The surface this nanobody covers on its target, an EXPERA domain-containing protein, is built from helices and neighbouring loops. It mixes aromatic and aliphatic side chains with prolines, glycines and several polar or charged groups.

Target sequence: MGKPYTHTPNSLFTLWLSVSLPLVLWDFSYVMLRPHSMPGGKYHLPWKPYALYCEIDLVYGFQHYYDGNGFNPAQSAMNFVETMGYFYYLWLVRGGTGEAGLLGVKKVVGKTAGKAVMVGLVACTATFWKTVIYWLIEILGGYKNIGHNDFNTIFWFWIMTNGPWLVLPLYGIYKFGSEIVEGLSGSEEVNGGKVE

Starting nanobody: EVQLVESGGGVVQPGRSLRLSCAASGFDDDDEYGHWVRQAPGKGLEWIGNIDDDDDPLYNPSLKSLVTISRDDSTNTLYLQMNSLRAEDTAIYYCARFRPHIDFPTRWENPSWGKGTLVTVSS

Computed backbone of the complex, before any changes:
């Protein structure tokens, strides 16, 4: 009996998407609407918490904006593309069969499963390395944007808020990657290859 | 026409305090908030801080302990109080509206700078 490839959406990863995608869109909107979204701007109210965050991470502050620094807009553009990838993944897995999980995700089979796993891997890889660059620029730049804070502030407001965008995409890379490797390794019996 | 007029600059000794004023005229509702920016001789522009519509100031962290921004809505005046001035605080101080970054449909950049007021910190 040959079995088509099956992908079951990972529950931890799906939970992460349910939380992270709204947050990324919120952050994306802040960056794209600067300076009107910044403190003192006419659209600041939806981003009132960013008044504090601008003081903690200067990447989000007026100095970077005024200098015309392209880093935050570039990160934000990548966030948008990544989000579109994650929405496409969710679209594919909502079209499956069986019991629906969080966000309506379902088991998918065949070509759709292959597409879903590939899209998930690509999106997670993009998120992971985009976020690695965010951390590396700060570290290799001598902590210019966060180094004025005490350790508790950096830990709770920078590390804990940015860390999930390293850890969860890496988990996703591992899970989607493992499925691809297993699918390619074990497919030789799937089609009943002993039947002529 | 929008006009921003800074005043209160001059020569002060290190360690002293100085209060700058910015009188606004011709602003629409978007101009009810303001920013302070400075430019030291031969340097780029440095953002000092702003004050929002809730009178909540936001400051450049490197200057936060030295400055206080306030406003008086009855006179349309923005204030910058600077304490414990140092020689490196010598600069032209501007009241300004930051230029919008043009990433998406927003208003085109509008040069809304005052002429600046010179502060010289010298013994």

All structures here are computer models, and every effect on binding is predicted by assessing those modelled interfaces rather than measured. Numbering is sequential along each chain, with no antibody scheme applied, and residues belong to the binder unless marked as the target's. Each candidate is made from, and compared with, the parent, meaning the best design so far.

Problem: R99E reverses a charge in CDR3. The starting design cannot be placed reliably on the target, so R99 has no assignable contacts. Is this candidate worse at binding than the parent?

Solution: No, it is predicted to be far better, and it becomes the parent. E99 only grazes target H36, so the benefit may come more from removing a long, positive side chain than from adding a contact.

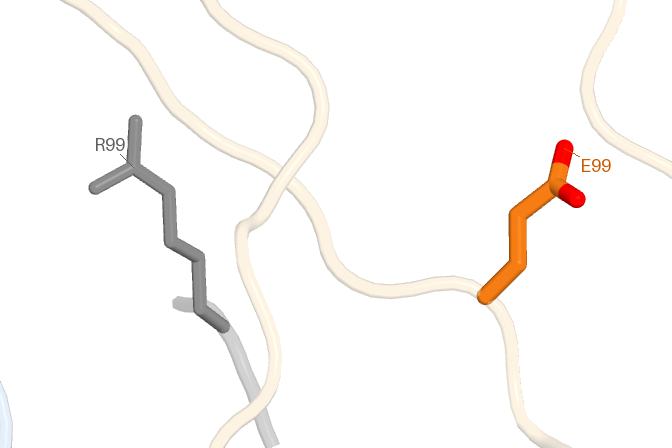
R99E, with the old binder laid onto the new pose, shows the old side chain in gray and the new in orange; target residues, blue in close-ups, are too distant to be drawn here. Throughout, dashed lines are the polar contacts of just the one model drawn; some don't hold up in repeat predictions, and the text doesn't count them.

Problem: In CDR3, E109 rests against target P35 and H36, hydrogen-bonds to that histidine, and bonds through its backbone to target Y65. Does E109G reduce the binder's hold?

Solution: Yes, the predicted hold is reduced. G109 keeps only the backbone bond. I102 gains contact with target L33 and Y43, while P100 leaves target K42. In this arrangement of the loop, the glutamate side chain seems a useful tether.

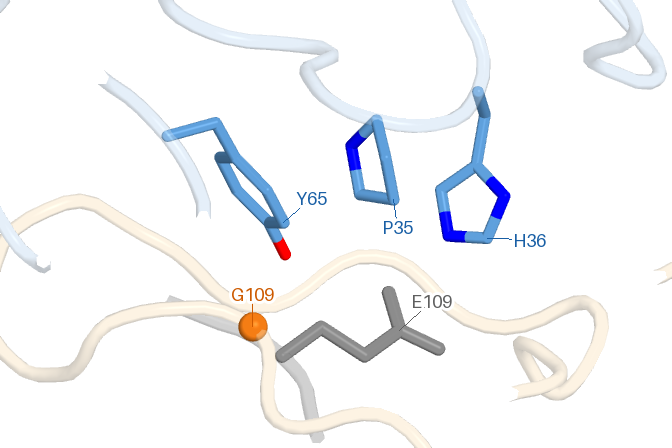
E109G is shown with target P35, H36 and Y65.

Problem: D31 in CDR1 has no steady contact with the target. Does binding get worse or better with D31W?

Solution: Worse, the prediction says. W31 finds no steady partner either, although I102 now meets target H36 and Y43. The contacts do not explain the decline.

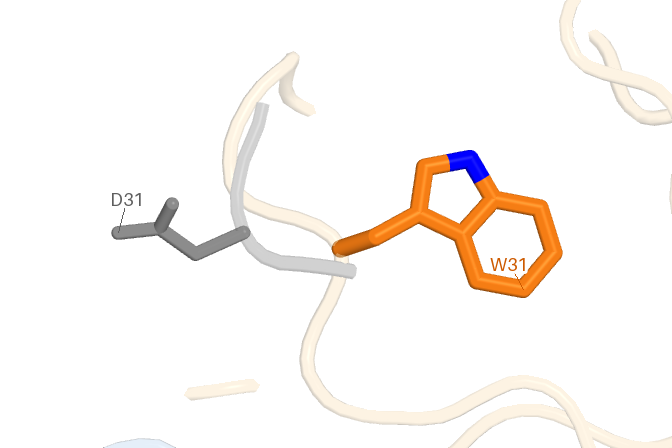
D31W is shown with the old binder laid onto the new pose and no target residue near enough to draw.

Problem: In CDR3, E99 brushes target H36, I102 brushes target Y43, and W108 lies against target G68. Do E99T, I102F and W108Y together weaken binding?

Solution: No, they are predicted to strengthen it, and all three carry forward. T99 still brushes target H36, and F102 just reaches target L33. Y108 sits against target Y65 and G68 and hydrogen-bonds to the backbone of target N69. A ring with a polar tip plausibly suits that spot, though this candidate cannot separate the three mutations.

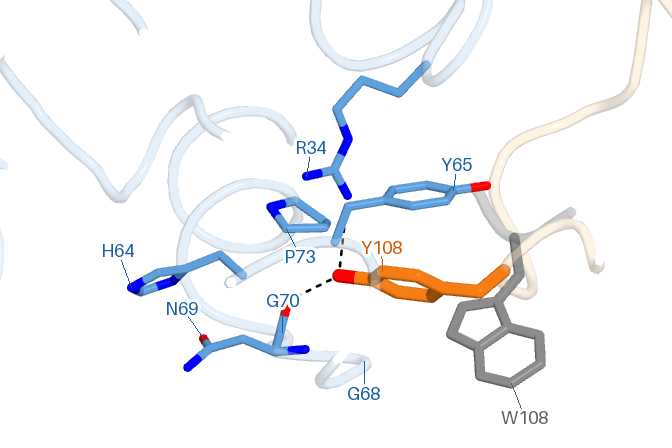
W108Y is shown among target residues including Y65, G68 and N69.

Problem: D28T changes a CDR1 residue with no steady contact. P100D and H101G change CDR3, where P100 leans on target H36 and K42 and H101 skims target H36. Is this candidate worse at binding than the parent?

Solution: Yes, it is modelled as worse. Neither T28 nor D100 engages the target steadily, while the G101 backbone bonds to target H36. Losing proline's contacts and stiffness, beside a new flexible glycine, may outweigh that bond.

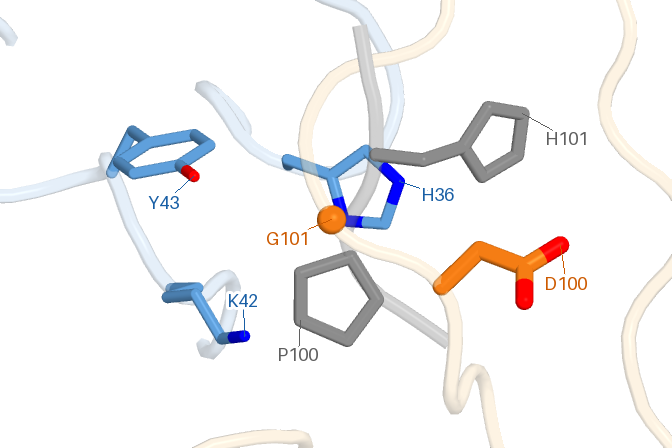
P100D and H101G are shown with target H36, K42 and Y43.

Problem: In CDR3, A96 grazes target Y66, and F98 nestles against target P35, Y65 and Y66. Y108 engages target Y65, G68 and N69, and E109 engages target P35, H36 and Y65. Do A96F, F98L, Y108L and E109T loosen the binder's hold?

Solution: Yes, the computed hold is far weaker, and no dependable binding position emerges. Leucines may be poor substitutes for flat rings beside the target's tyrosines, but no single mutation can be blamed.

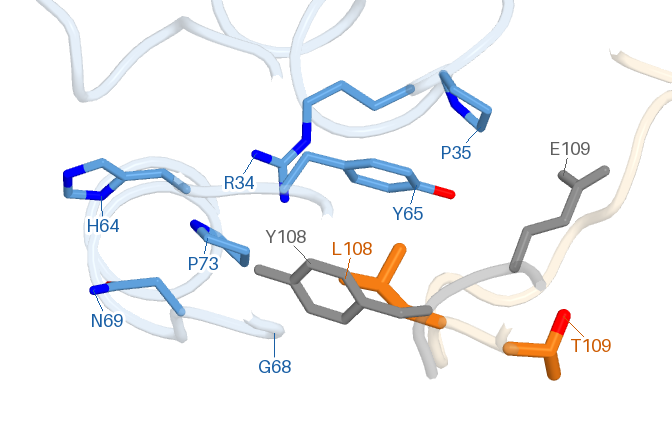
Y108L and E109T are shown near target P35, Y65, G68 and N69.

Problem: Y108 contacts target Y65 and G68 and bonds to the backbone of target N69. Does binding get worse or better when Y108W alone restores the tryptophan?

Solution: Far worse, by prediction. W108 makes only glancing contact with target Y65. With the rest of this loop unchanged, tyrosine is clearly preferred, probably because the bulkier indole cannot reproduce its fit and hydrogen bond at this spot.

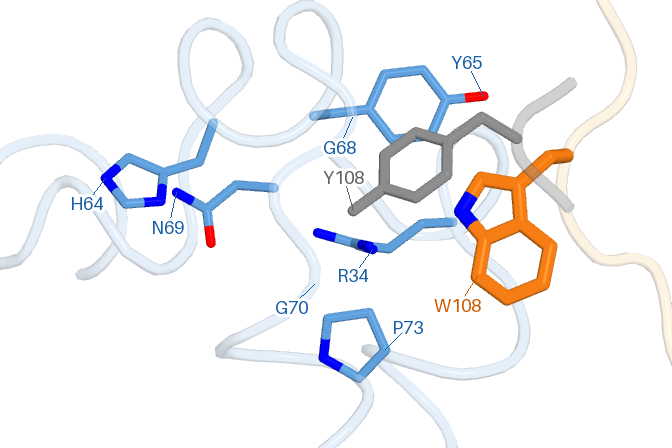
Y108W is shown with target residues including Y65, G68 and N69.

Problem: The parent now carries T99, F102 and Y108, and its E109 touches target P35, hydrogen-bonds to target H36 and makes a backbone bond to target Y65. Does E109G weaken binding in this setting?

Solution: Yes, predicted binding falls sharply. G109 retains the bond to target Y65, and the H101 backbone picks up one to target H36. That apparently cannot replace the glutamate side chain when nothing else is mutated.

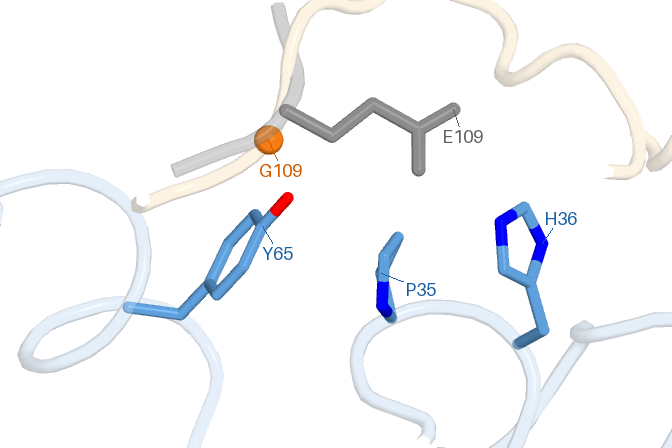
E109G appears beside target P35, H36 and Y65.

Problem: D30 in CDR1 forms a salt bridge with target K42, L58 in CDR2 fits against target P39, E55 and F62, and F102 skims target L33. Is a candidate with D30I, L58G and F102A worse at binding than the parent?

Solution: Yes, it is predicted to be far worse, and its placement becomes uncertain. Removing a charge pair and a hydrophobic contact together probably costs support from both CDR1 and CDR2, though their shares are unknown.

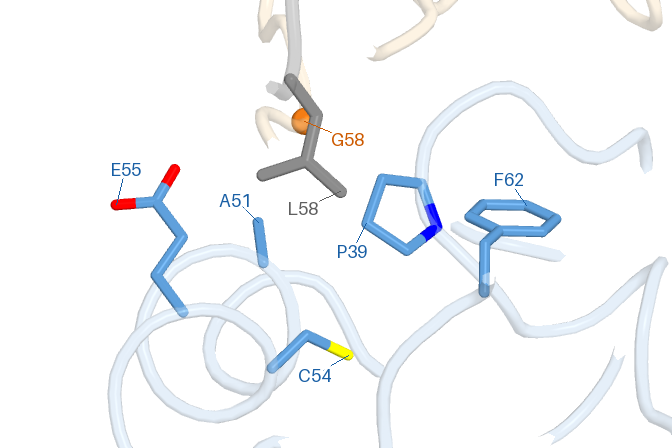
L58G is shown with target P39, A51, C54, E55 and F62.

Problem: H35 in CDR1 lies against target F62. In CDR3, H101 brushes target H36, D103 has no steady partner, and E109 engages target P35, H36 and Y65. Do H35I, H101F, D103W and E109L reduce the hold on the target?

Solution: Yes, the expected hold is greatly reduced, with no trustworthy pose from which to read contacts. All four mutations replace polar side chains with hydrophobic ones, which may fit poorly around a site that offers hydrogen bonds.

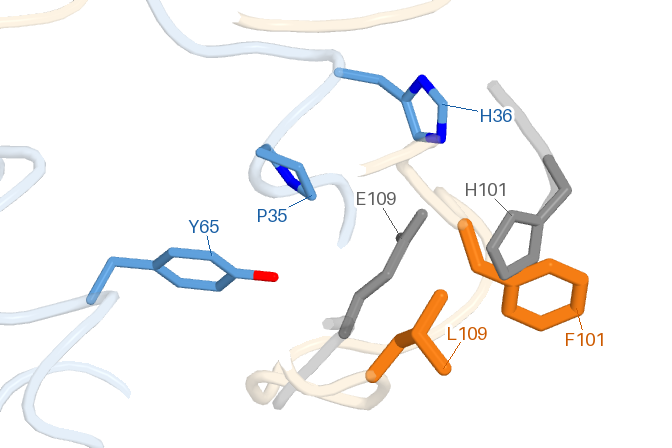
E109L and H101F are shown with target P35, H36 and Y65.

Problem: E32 in CDR1 lies along target H36, G41 and K42, hydrogen-bonding to the histidine and to the lysine's backbone. In CDR3, P105 grazes target M32 and Y108 engages target Y65, G68 and N69. Does binding get worse or better with E32S, P105G and Y108E?

Solution: Far worse, as computed. S32 has no steady contact, and E108 offers only a backbone bond to target Y65. G105 bonds backbone to backbone with target M32, the H101 backbone bonds to target H36, and Y33 meets target G40 and G41. These additions seem insufficient to replace glutamate's reach at 32 and the ring at 108.

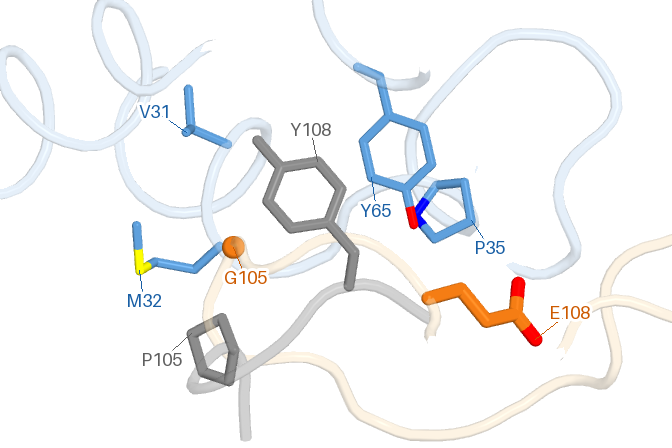
Y108E and P105G are shown with target V31, M32, P35 and Y65, the old binder laid onto the new pose.

Problem: E32 bonds to target H36 and K42, and F98 sits against target P35, Y65 and Y66. H101 and P111 in CDR3 lightly touch target H36 and Y66, respectively. Do E32A, F98V, H101G and P111Q weaken binding?

Solution: Yes, the predicted loss is large, and the binder cannot be positioned reliably. Alanine lacks glutamate's hydrogen-bonding group and valine covers less surface than phenylalanine, so a polar and an aromatic anchor probably go together.

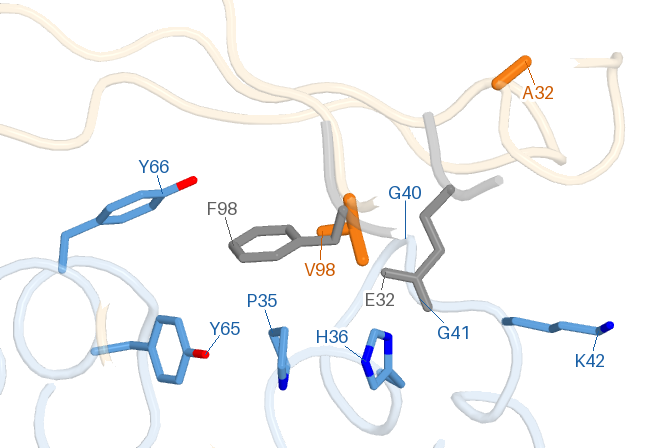
E32A and F98V, laid onto the earlier design's pose, are shown near target P35, H36, K42, Y65 and Y66.

Problem: E32 bonds to target H36 and K42, while D103 has no steady contact. In CDR2, N50 hydrogen-bonds to the backbone of target P39, and L58 touches target P39, E55 and F62. Is a candidate with E32D, N50L, L58I and D103S a poorer binder than the parent?

Solution: Yes, far poorer in the prediction. D32 only skims target H36, G40, G41 and K42. L50 meets target P39 and F62 without the hydrogen bond, I58 keeps only target P39, and Y33 gains target G40. Length and branching appear to matter even where charge or hydrophobicity is preserved.

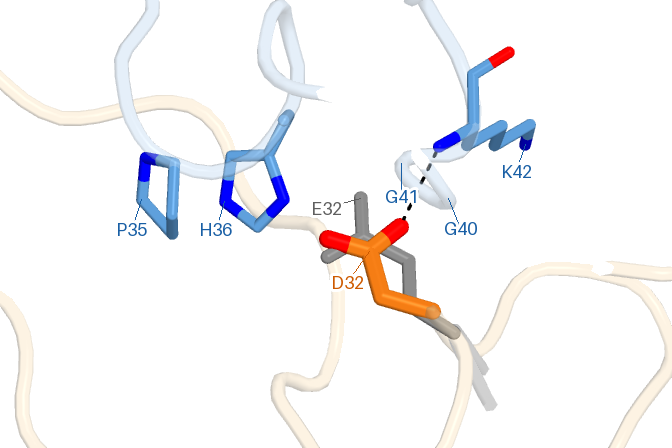
E32D is shown with target P35, H36, G40, G41 and K42.

Problem: F102 in CDR3 makes only slight contact with target L33. Does F102I reduce the binder's hold?

Solution: No, the predicted hold is about the same, and the parent keeps F102. I102 brushes target Y43 instead. Either hydrophobic residue seems acceptable here, which suggests that I102F contributed little to the earlier gain.

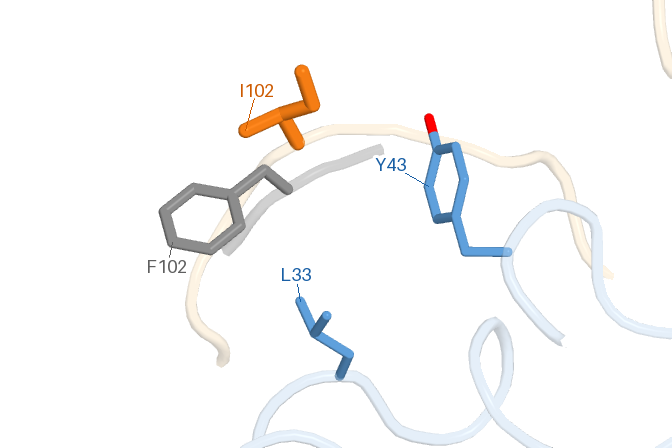
F102I is shown with target L33 and Y43.

Problem: L58 touches target P39, E55 and F62, Y108 engages target Y65, G68 and N69, and P111 grazes target Y66. Does binding get worse or better with L58V, Y108F and P111A?

Solution: It is expected to get far worse. V58 loses target F62, F108 keeps only target Y65, and A111 has no steady contact. Framework P61 gains target E55, but E32 no longer rests against target H36, and E109 loses its bonds to target H36 and Y65. Small trims, including the tyrosine hydroxyl, seem to unsettle contacts beyond the mutated positions.

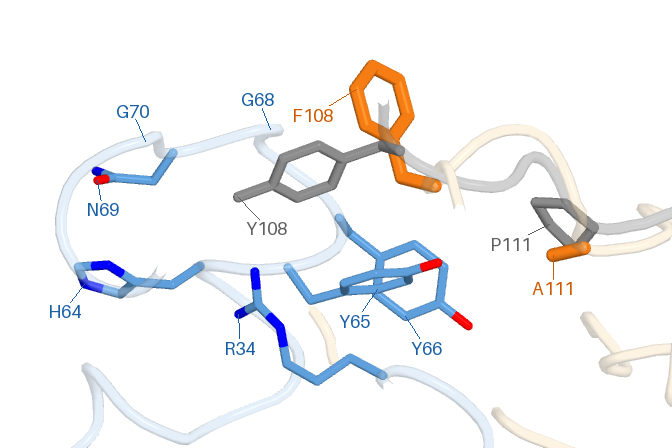
Y108F and P111A are shown near target Y65, Y66, G68 and N69.

Problem: E32 bonds to target H36 and K42, L58 touches target P39, E55 and F62, F98 meets target P35, Y65 and Y66, and T99 skims target H36. Do E32L, L58A, F98W and T99V weaken binding?

Solution: Yes, modelled binding is much weaker. L32 and V99 have no steady contacts, A58 keeps only target P39, and W98 lies against target F62 and Y66. Y33 gains target G40 and G41, and framework L45 replaces W47 against target Y66. The lost hydrogen bonds and larger ring may shift how the binder sits.

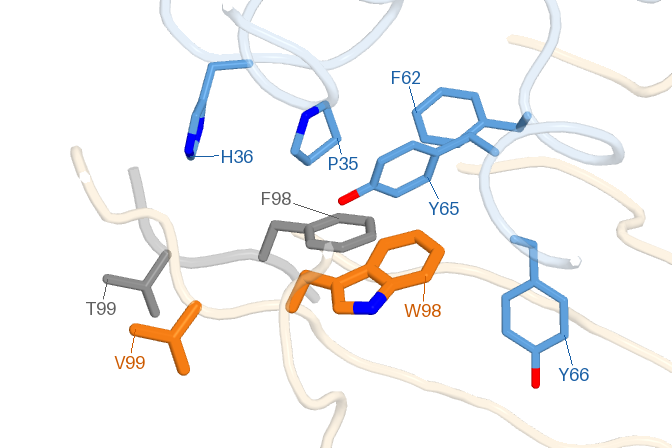
F98W and T99V are shown with target P35, H36, F62, Y65 and Y66.

Problem: Y33 in CDR1 grazes target G40, and F104 in CDR3 has no steady contact. Y108 engages target Y65, G68 and N69, and E109 engages target P35, H36 and Y65. Is a candidate with Y33N, F104S, Y108W and E109G worse at binding than the parent?

Solution: No, it is predicted to be better, and all four mutations are kept. N33 and S104 have no steady contacts, and G109 retains the backbone bond to target Y65. W108 occupies a different patch, against target L33, H36 and Y43, hydrogen-bonding to the backbone of target R34 and through its own backbone to target H36.

Y108W and E109G were each predicted to be far worse alone in this same parent. Together, glycine may supply the room and flexibility for tryptophan to settle beside target H36, although Y33N and F104S could also contribute.

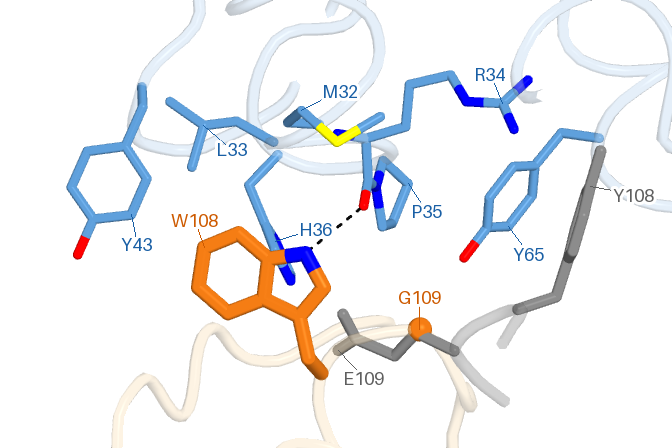
Y108W and E109G are shown near target L33, R34, H36, Y43 and Y65, the old binder laid onto the new pose.

This last candidate is the best overall, with predicted binding far better than the start's and a confidently modelled interface. It differs from the start by Y33N, R99T, I102F, F104S and E109G, with position 108 back at tryptophan.

Final nanobody: EVQLVESGGGVVQPGRSLRLSCAASGFDDDDENGHWVRQAPGKGLEWIGNIDDDDDPLYNPSLKSLVTISRDDSTNTLYLQMNSLRAEDTAIYYCARFTPHFDSPTRWGNPSWGKGTLVTVSS

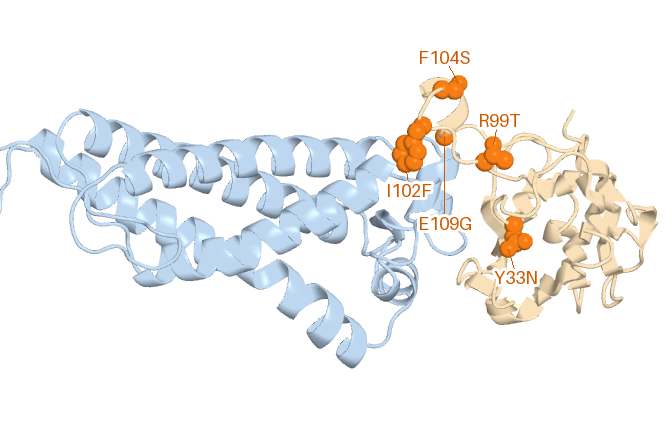
The whole final complex is shown with the target in pale blue, the binder in pale orange and the side chains that differ from the start as orange spheres.

The predictions favor a binder that surrounds target H36 and covers the aromatic patch of target F62, Y65 and Y66. Around the histidine, that means a glutamate at 32, long enough to bond to both target H36 and the backbone of target K42, along with P100 and a tryptophan at 108 accompanied by G109. Where E109 remains, tyrosine is favored at 108 instead.

On the aromatic patch, the favored design uses the rings of F98 and H35, backed by framework V37, W47 and W113 against target Y66. In CDR2, polar N50 bonds to the backbone of target P39, while leucine at 58 spans target P39, E55 and F62. The framework adds a salt bridge from K64 to target E55 and backbone bonds from L45 and W47 to target Q63. Support for these residues comes from modelled contacts or combined mutations, so their individual worth is less certain. Position 102 accepts either phenylalanine or isoleucine in the setting tested.

The predictions argue against arginine at 99, tryptophan at 31, and combinations that shorten E32, trim L58 or replace F98. They also favor treating 108 and 109 as a pair, since the side chain that suits one appears to depend on the other.